Scientist: How does an antibody grip a surface that mixes small, nonpolar helix residues with polar and charged ones? That is the problem posed by this bacterial endoribonuclease L-PSP family protein.

The target is: MQKIDRVPSGHAGRSRSCAYADLIWTVATSPDTSLDIAGQTHQALNSLSASLAGLGSDHSRMLSALILLADMRDKPLVDEIWAQWIGDDPQHWPQRACYGVDLGGKLLIEIIVTAVLGSADGA

The starting Fv is: VH: QVQLVQSGAEVKKPGASVKVSCKAFGYTLTSYYMHWVRQAPGQGLEWVGWIDIADDEPRYAQKFQGRVTMTRDTSISTAYMELSRLRSDDTAVYYCARGSDYGPLTLASWGQGTMVTVSS VL: DIQMTQSPSSVSASVGDRVTIACQASQYIGSDLNWYQQRPGKAPQLLIYKASTLQSGVPSRFSGSGSGTDFTLTINSLQPEDFATYYCQQGLRLPLTFGGGTKLEIK

Colleague: All structures and outcomes here are computed predictions, untested by experiment. Numbering is sequential along each chain. Binder residues are marked VH or VL; the rest are the target's.

Scientist: VH Glu57, in CDR-H2, rests against Pro8. Can I order tryptophan in its place without losing binding?

Colleague: Yes, predicted binding improves greatly. Tryptophan lies against Val7 and Gly54, its broad ring probably covering more surface between strand and helix. This becomes the best design so far.

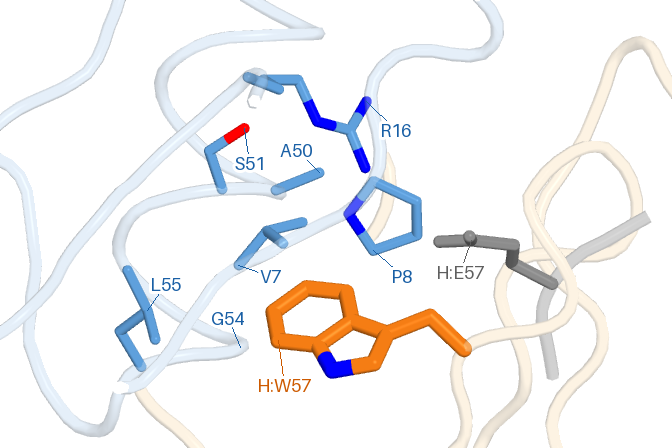
Tryptophan (orange) in place of VH Glu57 (gray), with target residues including Val7, Pro8 and Gly54 in blue. Dashes in these pictures mark polar contacts in a single prediction; only those that persist from model to model count as bonds in the text.

Scientist: Do phenylalanine in place of VH Ser31 and methionine in place of VH Gly99 make a better or worse binder? Neither original has a steady contact.

Colleague: A better one, by prediction, and both carry forward. Phenylalanine meets the target's Pro31 and Asp32, methionine meets Asn46, and VH Tyr102 gains His42. Added packing likely helps, though this step cannot divide the credit.

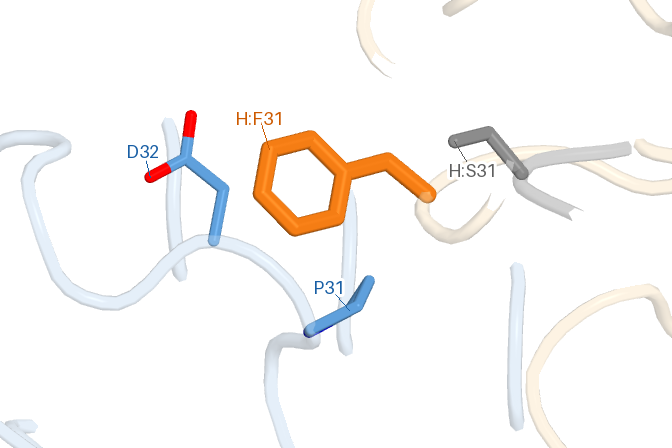
Phenylalanine in place of VH Ser31, with target Pro31 and Asp32.

Scientist: VL Arg93 pairs with Asp58, hydrogen-bonds to the Gly118 backbone and sits near the like-charged Arg61. Does lysine in its place lose affinity?

Colleague: No, predicted affinity is preserved. Only the Asp58 salt bridge remains, so the other interactions may roughly cancel. Arginine stays.

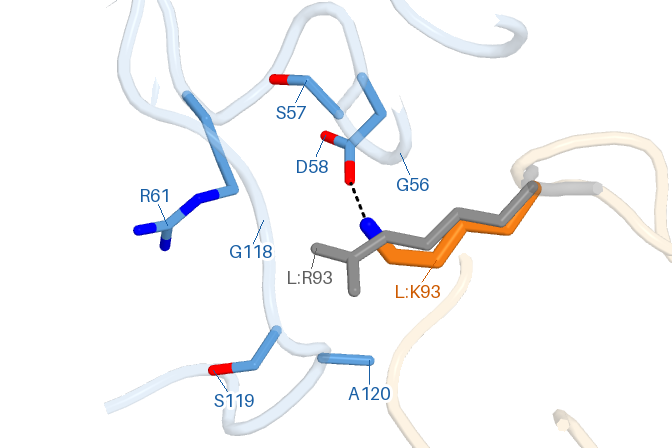
Lysine in place of VL Arg93, with target Asp58, Arg61 and Gly118.

Scientist: Can I safely order histidine in place of VH Arg59, which hydrogen-bonds to the Gly54 backbone, with arginine in place of VL Leu92, which touches Asp58?

Colleague: Yes, binding is expected to hold steady. Histidine keeps the hydrogen bond, and arginine adds a salt bridge to Asp58, perhaps offset by the cost of shedding water. Neither is kept.

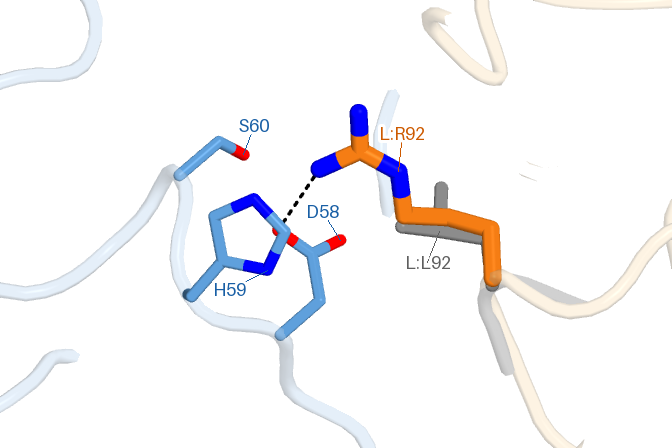
Arginine in place of VL Leu92, with target Asp58, His59 and Ser60.

Scientist: VH Trp57 now touches Val7, Arg16 and Gly54, and VH Arg59 bonds to Gly54. Is the binder better or worse with aspartate and leucine in their respective places?

Colleague: Neither; the prediction is comparable. Aspartate pairs with Arg16 and leucine rests on Gly54, while Asn46 trades VH Met99 for the VH Ser100 backbone. The salt bridge may compensate for the lost ring. The best design so far stands.

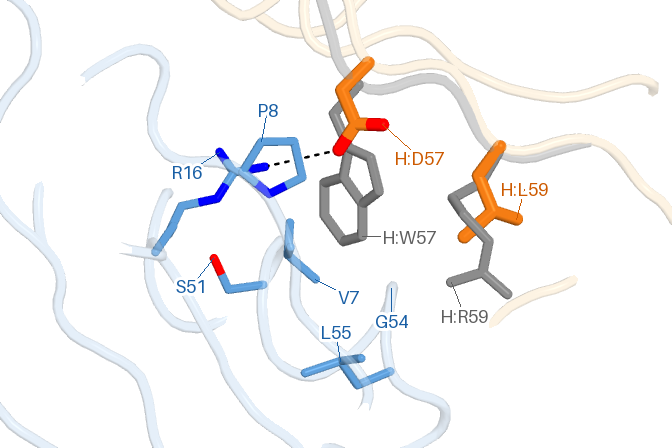
Aspartate and leucine in place of VH Trp57 and VH Arg59, with target Val7, Arg16 and Gly54.

Scientist: VH Ser100 only grazes Asn46. Does asparagine in its place cost affinity?

Colleague: No, computed affinity holds. Asparagine also just brushes Asn46, apparently adding nothing, so serine stays.

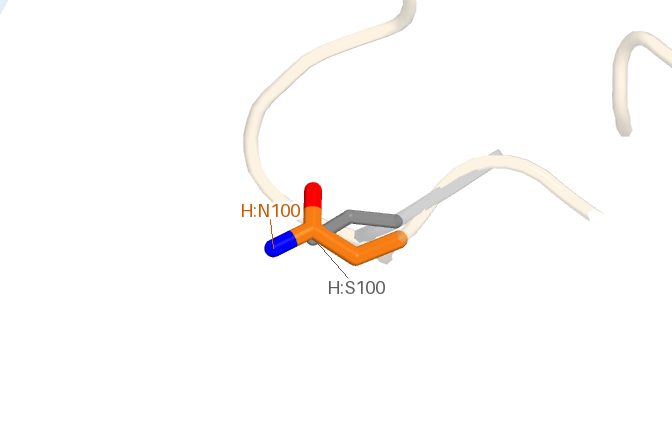
Asparagine in place of VH Ser100, with no target residue near enough to draw.

Scientist: VL Lys50 skims His59 and Trp85, while VL Arg93 holds Asp58 and Gly118. Can I order glutamine and isoleucine in their respective places without losing binding?

Colleague: Yes, modelled binding holds steady. Glutamine has no lasting contact and isoleucine only grazes Ser119, suggesting the salt bridge is dispensable. Elsewhere, packing on Asn46 and His92 is lost, while a Pro8 contact and a backbone bond to Asn46 appear. Neither replacement is kept.

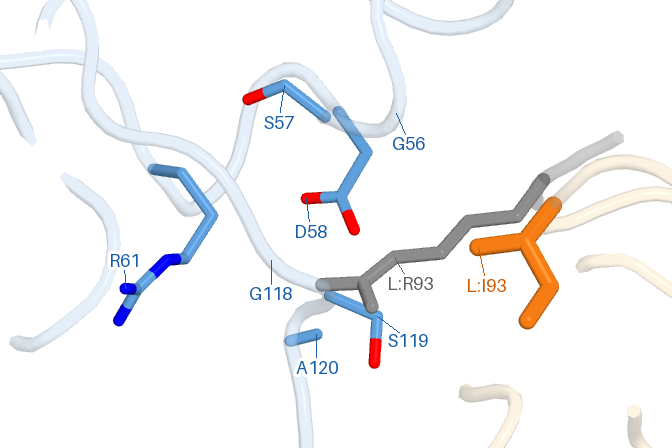
Isoleucine in place of VL Arg93, with target Asp58, Gly118 and Ser119.

Scientist: Is tyrosine in place of VL Leu92, which leans on Asp58, better or worse?

Colleague: Neither, by prediction. Tyrosine keeps that contact and hydrogen-bonds to Ser60, perhaps merely replacing a bond to water. Leucine stays.

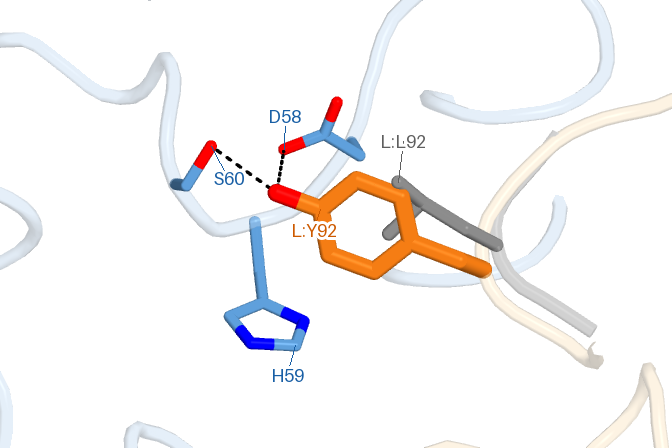
Tyrosine in place of VL Leu92, with target Asp58 and Ser60.

Scientist: VL Tyr28 lies against His92. Does alanine in its place lose affinity?

Colleague: No, predicted affinity is preserved. The contact disappears, so it probably contributes little. The best design so far retains tyrosine.

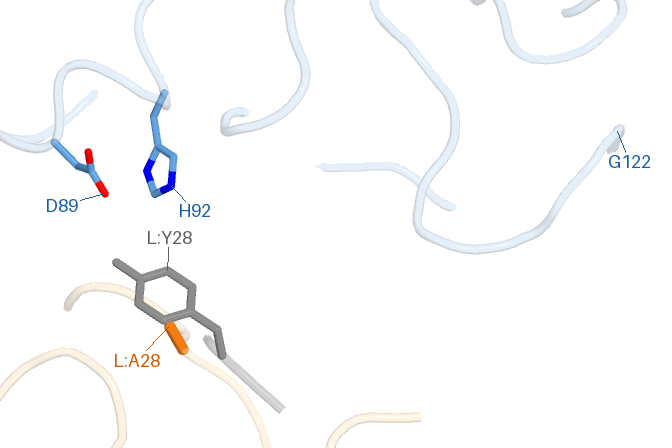
Alanine in place of VL Tyr28, with target Asp89 and His92.

Scientist: Can I safely order arginine in place of VH Met99, which touches Asn46 from CDR-H3?

Colleague: No, predicted binding drops sharply. Arginine hydrogen-bonds to Gln43, but its bulky, charged tip may be hard to accommodate against the helix. Methionine stays.

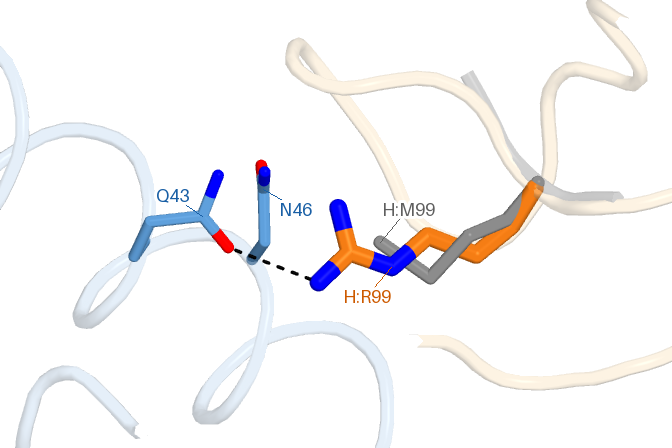
Arginine in place of VH Met99, with target Gln43 and Asn46.

Scientist: VH Leu105 sits on Ala53, and VL Asp32 brushes His59. Do lysine and serine in their respective places make a better or worse binder?

Colleague: A far worse one, by prediction, so neither is kept. The variant cannot be placed reliably, leaving its contacts unknown. Charge against nonpolar Ala53 is a plausible cause, but neither replacement is isolated.

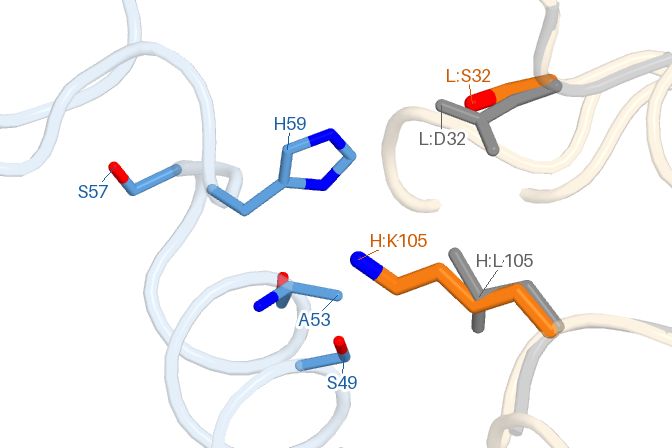
Lysine and serine in place of VH Leu105 and VL Asp32, laid onto the earlier pose, with target Ala53 and His59.

Scientist: Is affinity lost with glutamate in place of VH Ala54 and serine in place of VL Thr53? Neither original steadily touches the target.

Colleague: No, computed affinity holds. Glutamate scarcely reaches Pro31 and serine makes no steady contact, so both seem peripheral. The pair is set aside.

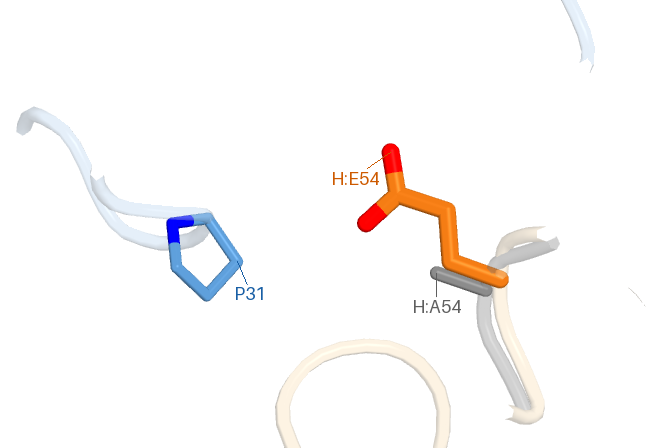
Glutamate in place of VH Ala54, with target Pro31.

Scientist: VH Pro104 covers Asn46, Ser49 and Ala50. Can I safely order alanine there, with serine in place of the noncontacting VL Thr53?

Colleague: Yes, binding is expected to improve, and both join the best design so far. Alanine touches Asn46 and Ala50. Its backbone and that of VH Ser100 hydrogen-bond to Asn46, which loses VH Met99. Unlike proline, alanine has a backbone NH to donate, which may explain the gain. Serine still makes no contact, but nearby VL Lys50 now bonds to the Trp85 backbone, so credit remains uncertain.

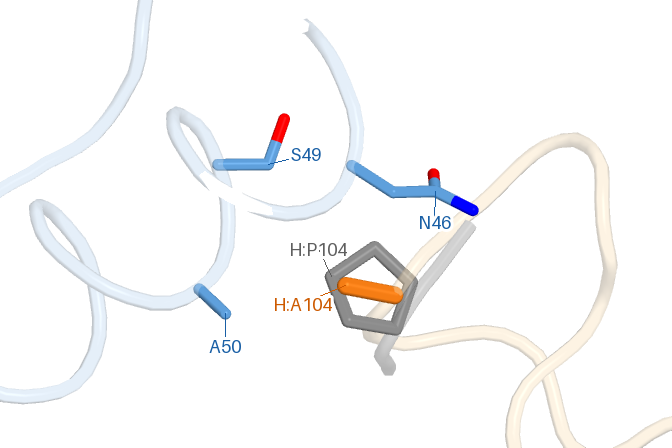
Alanine in place of VH Pro104, with target Asn46, Ser49 and Ala50.

Scientist: VH Phe31, in CDR-H1, covers the target's Pro31 and Asp32. Is threonine in its place better or worse?

Colleague: Worse, by prediction. Threonine reaches only Pro31, suggesting that the ring's wider coverage of this loop matters. Phenylalanine stays.

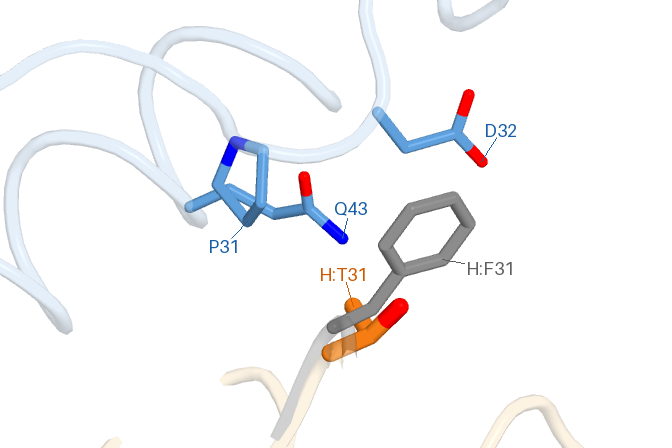
Threonine in place of VH Phe31, with target Pro31, Asp32 and Gln43.

Scientist: Is affinity lost with serine in place of that same VH Phe31, plus tyrosine in place of VH Asp55, which touches Ser9 and pairs with Arg16?

Colleague: Yes, predicted affinity falls. Serine only grazes Pro31. Tyrosine bonds to the Ser9 backbone and lies along Ser9, Gly10 and Arg16, without the salt bridge. Losing phenylalanine could suffice to explain this, so tyrosine's effect is unclear. Neither is kept.

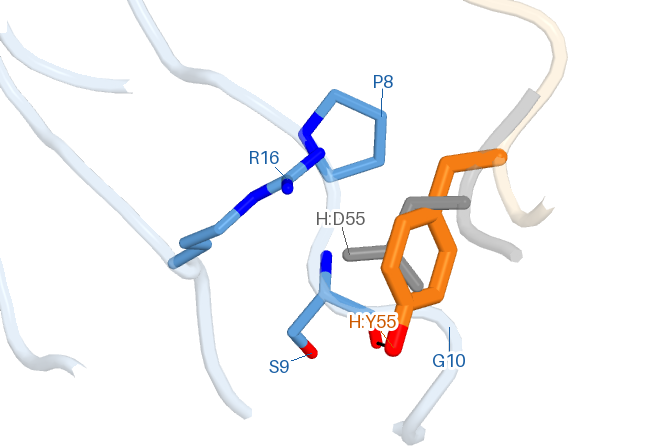
Tyrosine in place of VH Asp55, with target Ser9, Gly10 and Arg16.

Scientist: VL Asp32 now hydrogen-bonds to His59. Can I order tyrosine in its place without losing binding?

Colleague: Yes, modelled binding holds steady. Tyrosine rests on His59 and bonds to the Trp85 backbone. CDR-H3 exchanges backbone bonds to Asn46 for contacts with Gln43 and Ser49, seemingly an even trade. Aspartate stays.

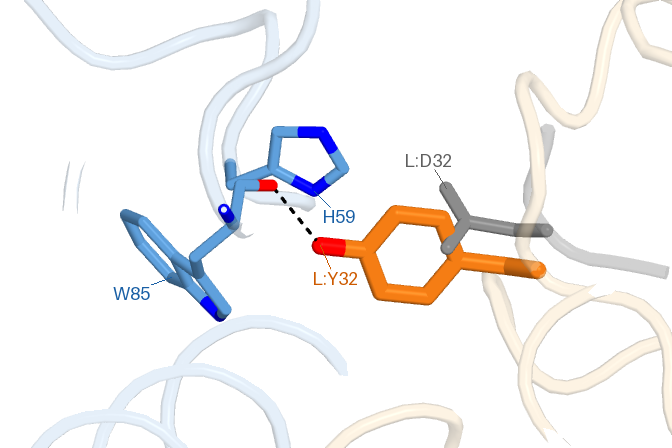
Tyrosine in place of VL Asp32, with target His59 and Trp85.

Scientist: VH Tyr102 touches His42, and VL Arg93 holds Asp58 and Gly118. Are asparagine and lysine in their respective places better or worse?

Colleague: Neither; predicted binding is comparable. Asparagine leaves His42, while lysine turns to the Gly56 backbone and Ser119. CDR-H3 again shifts contacts from Asn46 to Gln43 and Ser49, possibly compensating. Neither is kept.

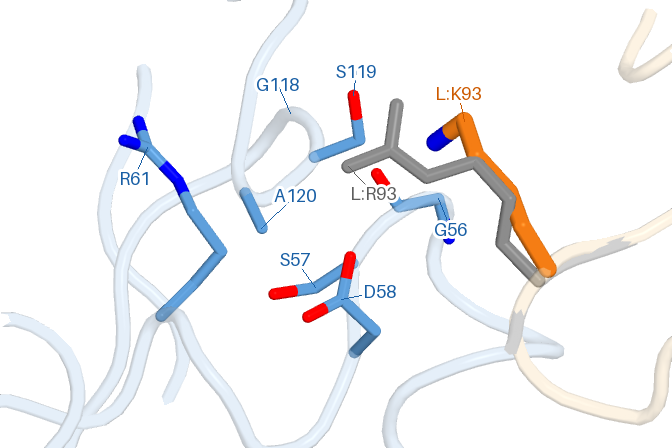
Lysine in place of VL Arg93, with target Gly56, Asp58 and Ser119.

Scientist: Which design is best overall?

Colleague: The one with VH Phe31, VH Trp57, VH Met99, VH Ala104 and VL Ser53. It is predicted to bind far better than the start, with a confidently modelled interface.

Its sequence is: VH: QVQLVQSGAEVKKPGASVKVSCKAFGYTLTFYYMHWVRQAPGQGLEWVGWIDIADDWPRYAQKFQGRVTMTRDTSISTAYMELSRLRSDDTAVYYCARMSDYGALTLASWGQGTMVTVSS VL: DIQMTQSPSSVSASVGDRVTIACQASQYIGSDLNWYQQRPGKAPQLLIYKASSLQSGVPSRFSGSGSGTDFTLTINSLQPEDFATYYCQQGLRLPLTFGGGTKLEIK

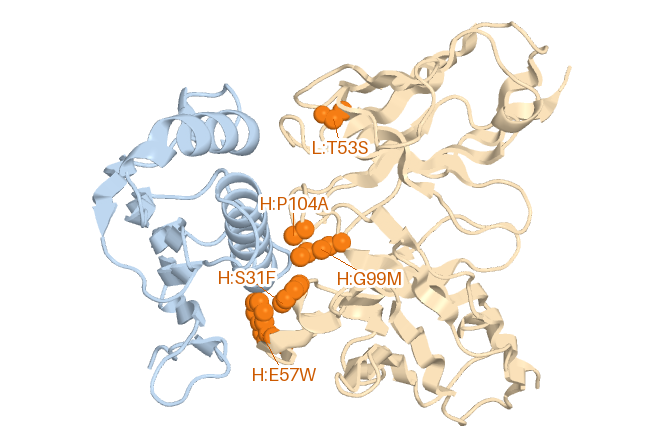
The final complex, target pale blue and binder pale orange, with side chains that differ from the start as orange spheres.

Scientist: What does this target want from a binder?

Colleague: The predictions favor aromatic coverage: phenylalanine at VH 31 on the Pro31 loop, and tryptophan at VH 57 between Val7 and Gly54, although aspartate there does comparably alongside leucine at VH 59. They also favor a CDR-H3 lying along the helix, with uncharged methionine at VH 99, probably alanine at VH 104 offering its backbone to Asn46, and probably nonpolar leucine at VH 105 on Ala53.

The favored design retains VH Asp52 and VH Asp55 against Arg16, and VH Tyr33 and VH Trp50 on Ala50, though no step isolates their worth. VL 28, 92 and 93 are tolerant, and extra polar bonds there bring no predicted gain. The predictions argue against arginine at VH 99, small polar residues at VH 31, and lysine at VH 105 combined with serine at VL 32.